# A nanobody on the acidic sheet of a DUF2262 domain

An acidic protein surface poses a problem of compensation: carboxylates that lose their water need new polar partners, while the nonpolar groups between them need a close fit. The site studied here, on a DUF2262 domain-containing protein from Ruminococcus, combined both demands across its strands and adjoining loops. The binder was a nanobody (VHH) of 121 residues.

Target sequence: MDKIRYNEEQEAFEISYEIWGKPVKVLFYMEDQQDIMDNISDIADKLGRVERNKSKLAEIIKRDGKYDKKKYPLLTSAQIEEIMEIESAFVDEDDDGLVLSISVSAKNGALGEGVMIELLGDGSIEVSCEGKIC

Starting nanobody: QVQLQESGGGLVQAGGSLRLSCAASGRPLRSLTLGWYRQAPGKERELVATITSKGTTNYADSVRGRFTIARDNAKNTVYLQMNSLNPEDTAVYYCNAYHGIFSPGSGFAYWGQGTQVTVSS

Predicted complex (target, then binder):
Amino acid sequence: MDKIRYNEEQEAFEISYEIWGKPVKVLFYMEDQQDIMDNISDIADKLGRVERNKSKLAEIIKRDGKYDKKKYPLLTSAQIEEIMEIESAFVDEDDDGLVLSISVSAKNGALGEGVMIELLGDGSIEVSCEGKIC
Amino acid sequence: QVQLQESGGGLVQAGGSLRLSCAASGRPLRSLTLGWYRQAPGKERELVATITSKGTTNYADSVRGRFTIARDNAKNTVYLQMNSLNPEDTAVYYCNAYHGIFSPGSGFAYWGQGTQVTVSS
């Protein structure tokens, strides 16, 4: 985990973290840098879960039908895992704790305009497509 | 998952005032950029005002000085105070929320269903 820096354009602190072989900027929509540091172990744990569990996340996308089933009716979780790429990552807080959100897409359009993967404050994982049919 | 619901629209005479509210459910708004957009019949949706999570505001030139955007994170609500209304302000007003790494046109932006504002002369 790299040093925390302030991103003036996004008005948020950020780090660089490698996810699935790609350096990803992770933004922190948290009150201040001290809040990030007070929670750094939980943040690191959530980031590690994403890094180690690409195949499980693809399985959840497949299970919940968060892909273009009309164009790709036979798409498997293994194929989703192979094609999905990280687009963005950020952390914010809800009443149950931190939420890590990762957006993923696929060049062939199988994931539509993108799929959001959320590691929620209660430890559960949710996936969704926003604003468009995926 | 954020769900947005606008209220406070209606019919008002020119020179009058309205206050729009947009309540969110599902997740706190405190980390989001919030905005109001409007769409008149036959026109494209246009920006009215935005407010970032840190409180930085931006206004369309046509409403600057007349409209004020405000957020109340404790009530999970964003407001638009509209003063000195004229008939050109007639439109459906939409509230919007998104994390700053996205844009309002992103598939990850959240939109309300809209509330009608009609300004009569």
């Amino acid at each position: 985990m790299d040093k925390i820096r302030y991103n003036e354009e996004q008005e948020a602190f950020e780090i660089s973290y490698e996810i699935w072989g790609k350096p990803v900027k992770v933004l922190f929509y948290m009150e201040d840098q001290q809040d990030i540091m007070d929670n750094i172990s939980d943040i690191a744990d959530k980031l590690g879960r994403v890094e180690r569990n690409k195949s499980k996340l693809a399985e959840i996308i497949k299970r919940d039908g968060k892909y273009d089933k009309k164009k790709y009716p036979l798409l498997t979780s293994a194929q989703i895992e192979e094609i999905m790429e990280i687009e963005s990552a950020f952390v914010d807080e809800d009443d149950d704790g931190l939420v890590l959100s990762i957006s993923v897409s696929a060049k062939n359009g199988a994931l539509g305009e993108g799929v959001m993967i959320e590691l929620l404050g209660d430890g559960s994982i949710e996936v969704s497509c926003e604003g468009k049919i995926c | 998952q954020v769900q947005l619901q606008e209220s406070g629209g209606g019919l008002v005479q020119a020179g009058g005032s309205l206050r729009l509210s947009c309540a969110a459910s599902g997740r706190p708004l405190r980390s989001l950029t919030l905005g109001w957009y409007r769409q008149a019949p036959g026109k494209e949706r246009e920006l009215v005002a935005t407010i970032t999570s840190k409180g930085t505001t931006n206004y369309a030139d046509s409403v600057r000085g007349r409209f004020t955007i405000a957020r109340d994170n404790a009530k999970n609500t964003v407001y638009l105070q509209m003063n000195s209304l004229n008939p050109e302000d007639t439109a459906v007003y939409y509230c919007n929320a998104y994390h700053g790494i996205f844009s309002p046109g992103s598939g990850f932006a959240y939109w309300g269903q809209g509330t009608q504002v009609t300004v009569s002369s």

All structures and binding effects were estimated by computation, and none was tested experimentally. Each variant was built on the best design so far, called the template, and compared with it. Numbering is sequential along each chain rather than by an antibody scheme, and residues belong to the binder unless marked as the target's.

## CDR1 beside target Y29

The first variant carried S31M, at a CDR1 serine that lay against target Y29. With this replacement, the modeled binder appeared to hold the target about as tightly. Methionine reached target M30 as well as Y29, and R30 gained a salt bridge to target E31, but the added contacts brought no clear advantage. The template was unchanged.

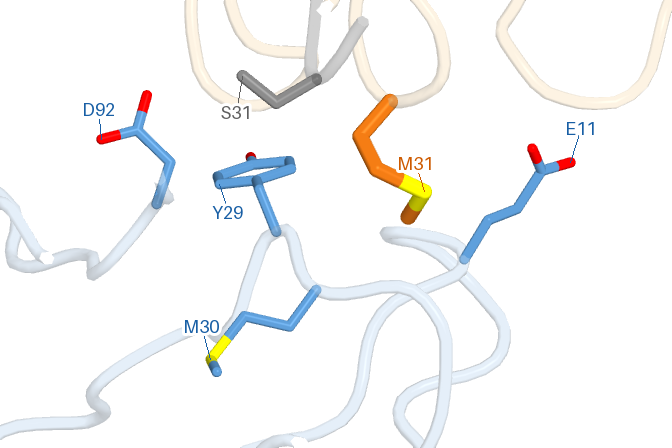
S31M near target Y29, M30 and D92, with the old side chain gray, the new one orange and the target's residues blue. Each close-up shows one of several predicted models, with close polar atoms joined by dashes; the text goes by what most predictions agree on, which may be fewer bonds.

## CDR3 over target V115 and M116

F108L replaced a CDR3 phenylalanine that rested on target S103, V115, M116 and E130. The modeling suggested that this greatly loosened binding. No reliable bound arrangement emerged, so leucine's contacts could not be read. Leucine is hydrophobic but smaller and branched, and it probably could not stand in for a flat ring.

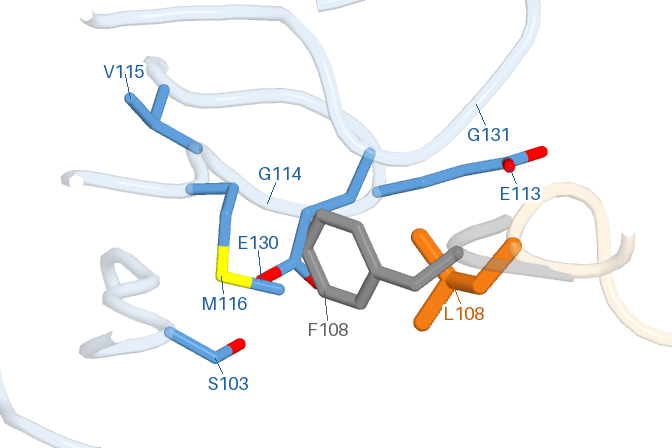
F108L beside target S103, V115, M116 and E130.

F108R exchanged the same ring for a long, positively charged side chain. It left the nanobody a much weaker predicted binder, again without a trustworthy placement. Although target E130 was nearby, charge seemed a poor substitute for aromatic contact with valine and methionine. F108 stayed.

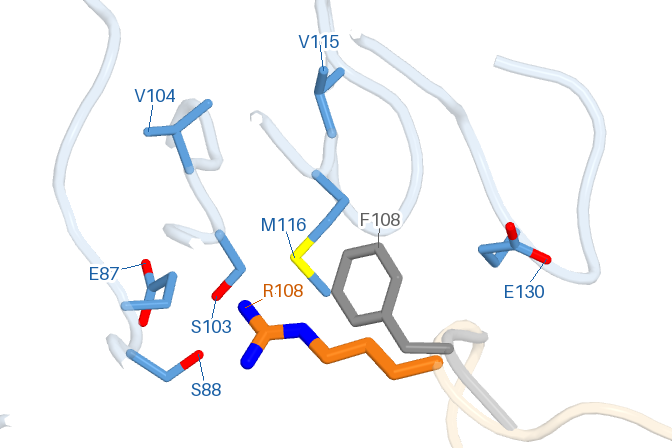
F108R, laid onto the earlier design's pose, near target S103, V115, M116 and E130.

## CDR2 and CDR1 along the acidic loops

K54Y altered a CDR2 lysine that lay along target E11 and hydrogen-bonded to the backbone of target E31. In comparison with the template, this variant showed a loss of predicted affinity and was dropped. Tyrosine still touched target E11 and bonded to its backbone, but the link to E31 was gone. Losing a positive charge among glutamates may also have mattered.

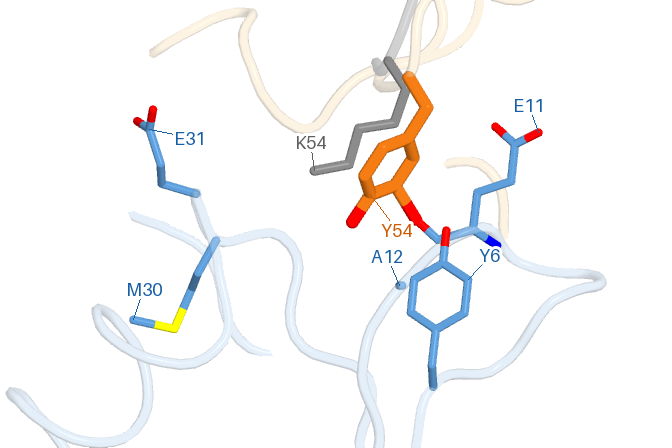
K54Y among target Y6, E11, M30 and E31.

P28G removed a CDR1 proline that leaned on target D94. Relative to the template, it made the nanobody a better predicted binder. Glycine only grazed target D92 and D94, but neighboring R27 gained contact with target L120 and a salt bridge to target E126. A freer backbone plausibly let the arginine settle against the sheet. In CDR3, G100 gained a backbone hydrogen bond to target Q10, while F108 lost touch with target E130. This variant became the template.

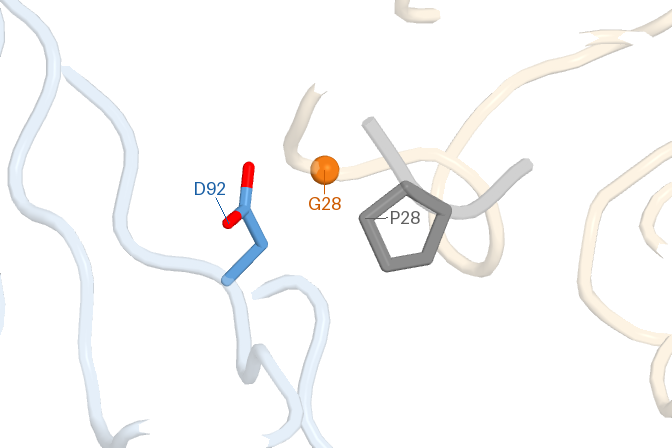
P28G near target D92, with the old binder laid onto the new pose.

## CDR3 and CDR2 across the strands

F108A cut away the ring that now covered target S103, G114, V115 and M116. The computed verdict was that binding fell sharply. Alanine touched only target E130. Further away, H99 lost its contacts with target Y29 and D92, and K54 its bond to the target E31 backbone. The ring, which was retained, thus seemed to help seat the wider interface.

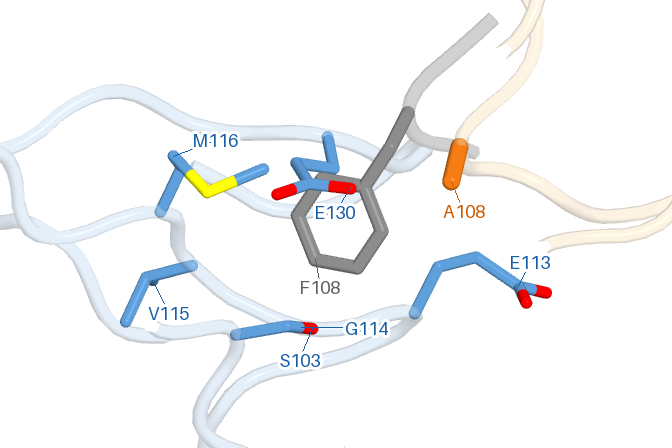
F108A beside target S103, G114, V115, M116 and E130.

S53W enlarged a CDR2 serine that had no persistent contact with the target. With tryptophan there, the binder was predicted to bind more tightly. The indole met target A12, Y29 and M30 and hydrogen-bonded to the backbone of target Q10, apparently using surface that serine could not reach. S53W joined P28G in the template.

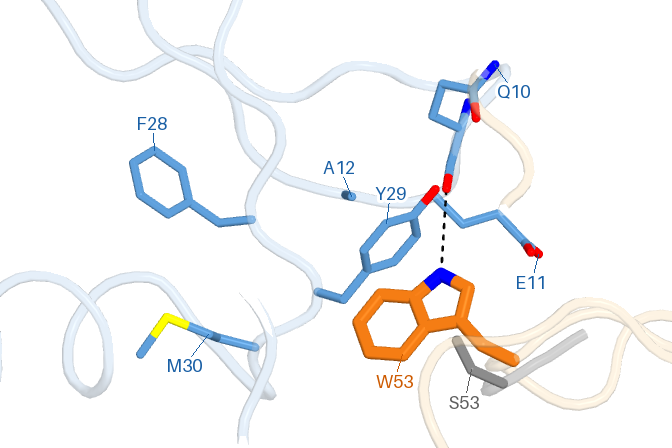
S53W among target Q10, A12, Y29 and M30.

The next variant combined T52N and S106F. T52, in CDR2, donated a hydrogen bond to target E11, while S106, in CDR3, merely brushed target E113. The modeled complex suggested that the pair loosened binding, and neither was kept. Asparagine preserved the hydrogen bond, and phenylalanine made only the same glancing contact as serine. The contacts did not explain the loss or show which replacement caused it.

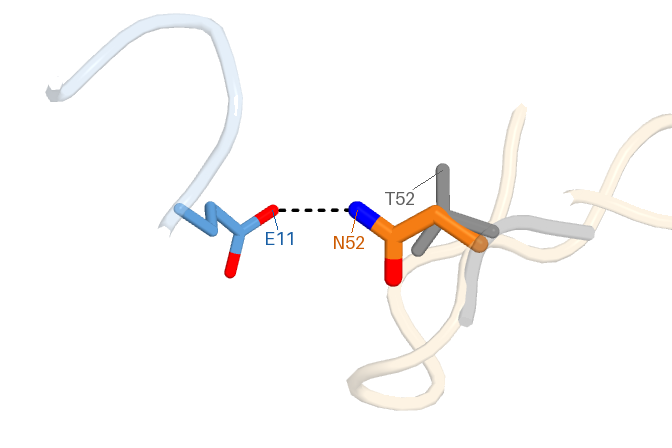
T52N beside target E11.

F102R and Y110F were made together in CDR3. F102 lay across target F90, S103 and M116, and Y110 touched target E130 and hydrogen-bonded to it. The two replacements left a weaker binder in the prediction and were discarded. Arginine only skimmed target S88, F110 had no lasting contact, and H99, G100 and I101 lost interactions with target Y29. Either the uncovered nonpolar patch or the missing hydroxyl could have been responsible.

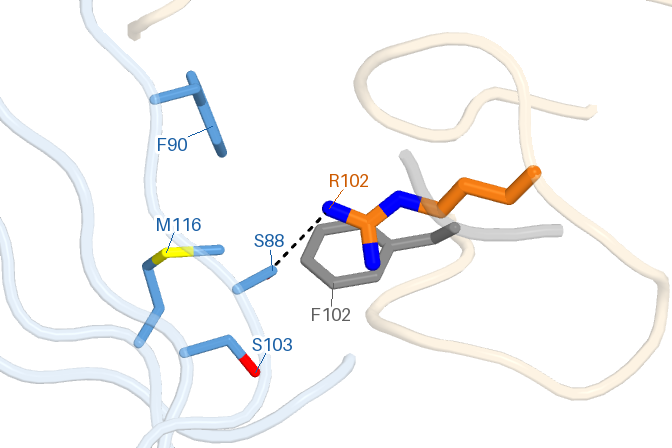
F102R near target S88, F90, S103 and M116.

## CDR3 at target L27, Y29 and F90, and its surroundings

T33I and I101P were also paired. T33, in CDR1, made no regular target contact. I101, in CDR3, touched target L27, S88 and F90, and its backbone hydrogen-bonded to target Q10 and Y29. Compared with the template, the variant showed a gain in computed affinity, and both replacements were carried forward.

Proline, which has no backbone NH, lost those hydrogen bonds but nestled against target L27, Y29 and F90. I33 stayed out of steady contact. The backbones of Q1 and L29 gained bonds to target E118 and D94, respectively, while W53 lost its hold on target Q10 and A12. Proline may have both fitted the patch and stiffened the loop, although an indirect contribution from T33I could not be excluded.

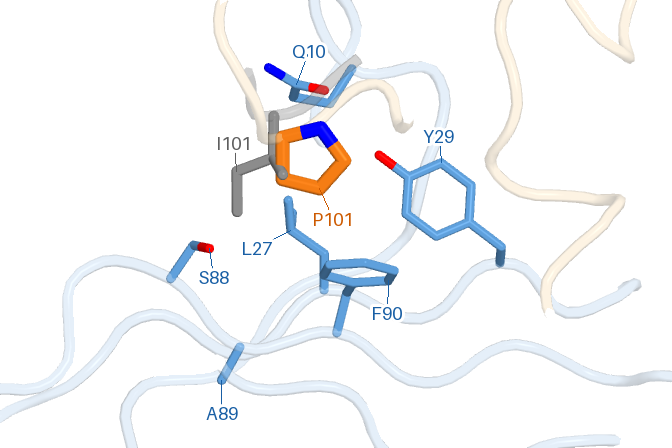
I101P among target Q10, L27, Y29, S88 and F90.

G100S added a side chain to the adjacent glycine, whose backbone bonded to target Q10. Relative to the template, it made an essentially equivalent binder in the model. Serine also bonded to target Q10 and touched target Y29. There was apparently room for it but little to gain, and glycine remained.

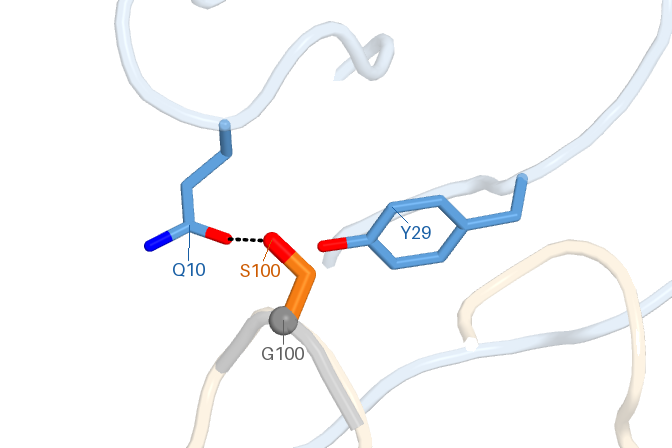
G100S beside target Q10 and Y29.

T56R was combined with P101G. T56, in CDR2, hydrogen-bonded to target E11, and P101 sat against target L27, Y29 and F90. The prediction for this pair was a steep drop in binding, and it was set aside. Arginine formed a salt bridge with target E11 and a hydrogen bond to the target E8 backbone. Glycine made a backbone bond to target Q10 but left the nonpolar patch uncovered, and Q1 and R27 lost contacts with target E118. The vacated patch was a likely cause, though this variant alone could not separate the two replacements.

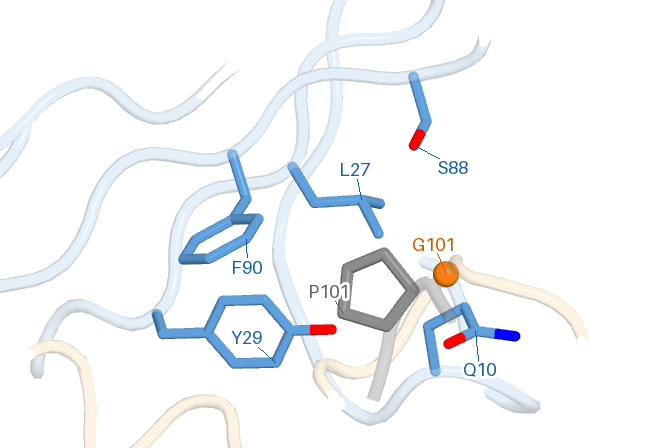
P101G near target Q10, L27, Y29 and F90.

P101W put a large aromatic group in place of the proline that touched target L27, Y29 and F90. With it, the binder was expected to bind far less tightly. Tryptophan made only a backbone bond to target Q10, and Q1 and R27 again lost contacts with target E118. The indole was probably too bulky for a space that had accepted isoleucine and proline, so P101 stayed.

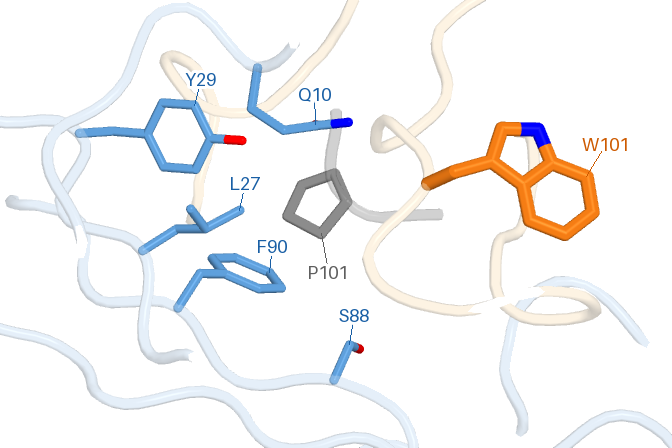
P101W near target Q10, L27, Y29 and F90.

F108Y added a hydroxyl to the ring lying over target G114, V115 and M116. The modeled complex suggested little change in binding, and the template stood. Tyrosine kept those contacts, reached target S103 and hydrogen-bonded to the target backbone at E113, G114 and V115. Unlike leucine, arginine and alanine, it preserved the aromatic face. Its new bonds may only have repaid the cost of taking the hydroxyl out of water.

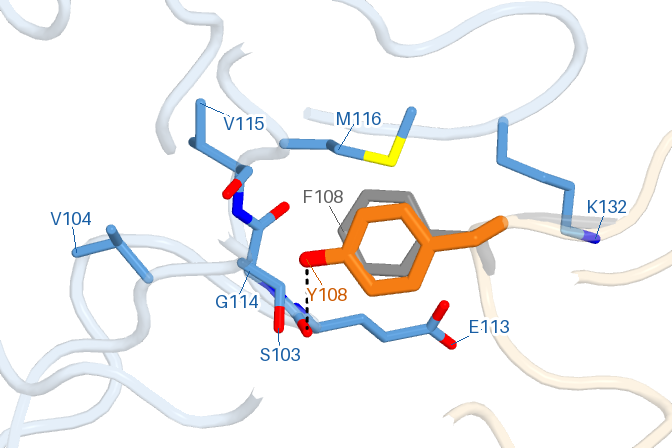
F108Y beside target S103, E113, G114, V115 and M116.

P101G was then made alone, removing the proline ring from target L27, Y29 and F90. It left a far weaker predicted binder and was not adopted. Glycine again offered only a backbone bond to target Q10. In CDR1, G28 and L29 lost their bonds to target D94, and R30 its salt bridge to target E31, though both L29 and R30 gained contact with target D92. Lost nonpolar contact and a looser loop were the likely causes. P101G was therefore enough to account for the earlier paired loss, leaving the effect of T56R unresolved.

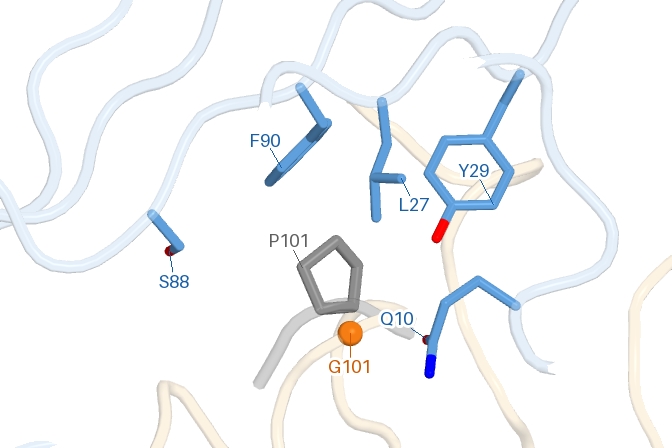
P101G as a single replacement, near target Q10, L27, Y29 and F90.

## The whole interface

The best design overall carried P28G, T33I, S53W and I101P, and was predicted to bind far better than the starting nanobody, with a confidently modeled interface.

Final nanobody: QVQLQESGGGLVQAGGSLRLSCAASGRGLRSLILGWYRQAPGKERELVATITWKGTTNYADSVRGRFTIARDNAKNTVYLQMNSLNPEDTAVYYCNAYHGPFSPGSGFAYWGQGTQVTVSS

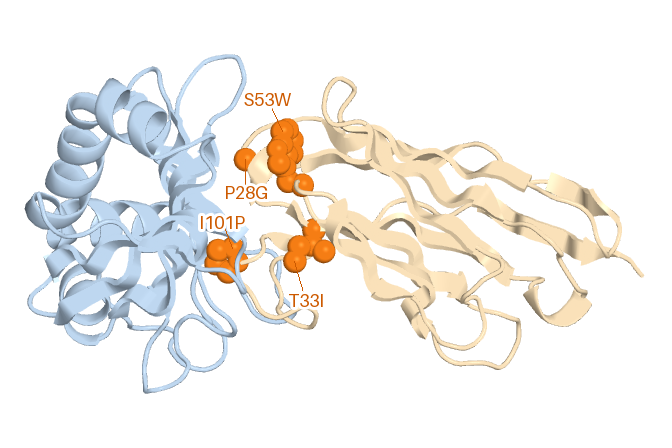
The final complex, with the target pale blue, the binder pale orange and the side chains that differ from the start as orange spheres.

The predictions favored nonpolar CDR3 side chains of the proper shape. Position 108 needed an aromatic ring, phenylalanine or tyrosine, over target G114, V115 and M116. Position 101 needed a compact nonpolar residue against target L27, Y29 and F90, with proline in the best design. F102 covered target F90, S103 and M116, although its replacement was never examined alone.

Around this core, the models favored polar partners for the target's acids. R27 paired with target E118 and E126, R30 with target E31, and T52 and T56 with target E11, while S31 and the CDR1 backbone engaged target D92 and D94. Glycine was preferred to proline at 28, and lysine to tyrosine at 54. Tryptophan was preferred to serine at 53, though it was not among the final design's steady contacts.

The predictions argued against leucine, arginine or alanine at 108, against glycine or tryptophan at 101, and against giving up nonpolar contact to add positive charge merely because the target is acidic.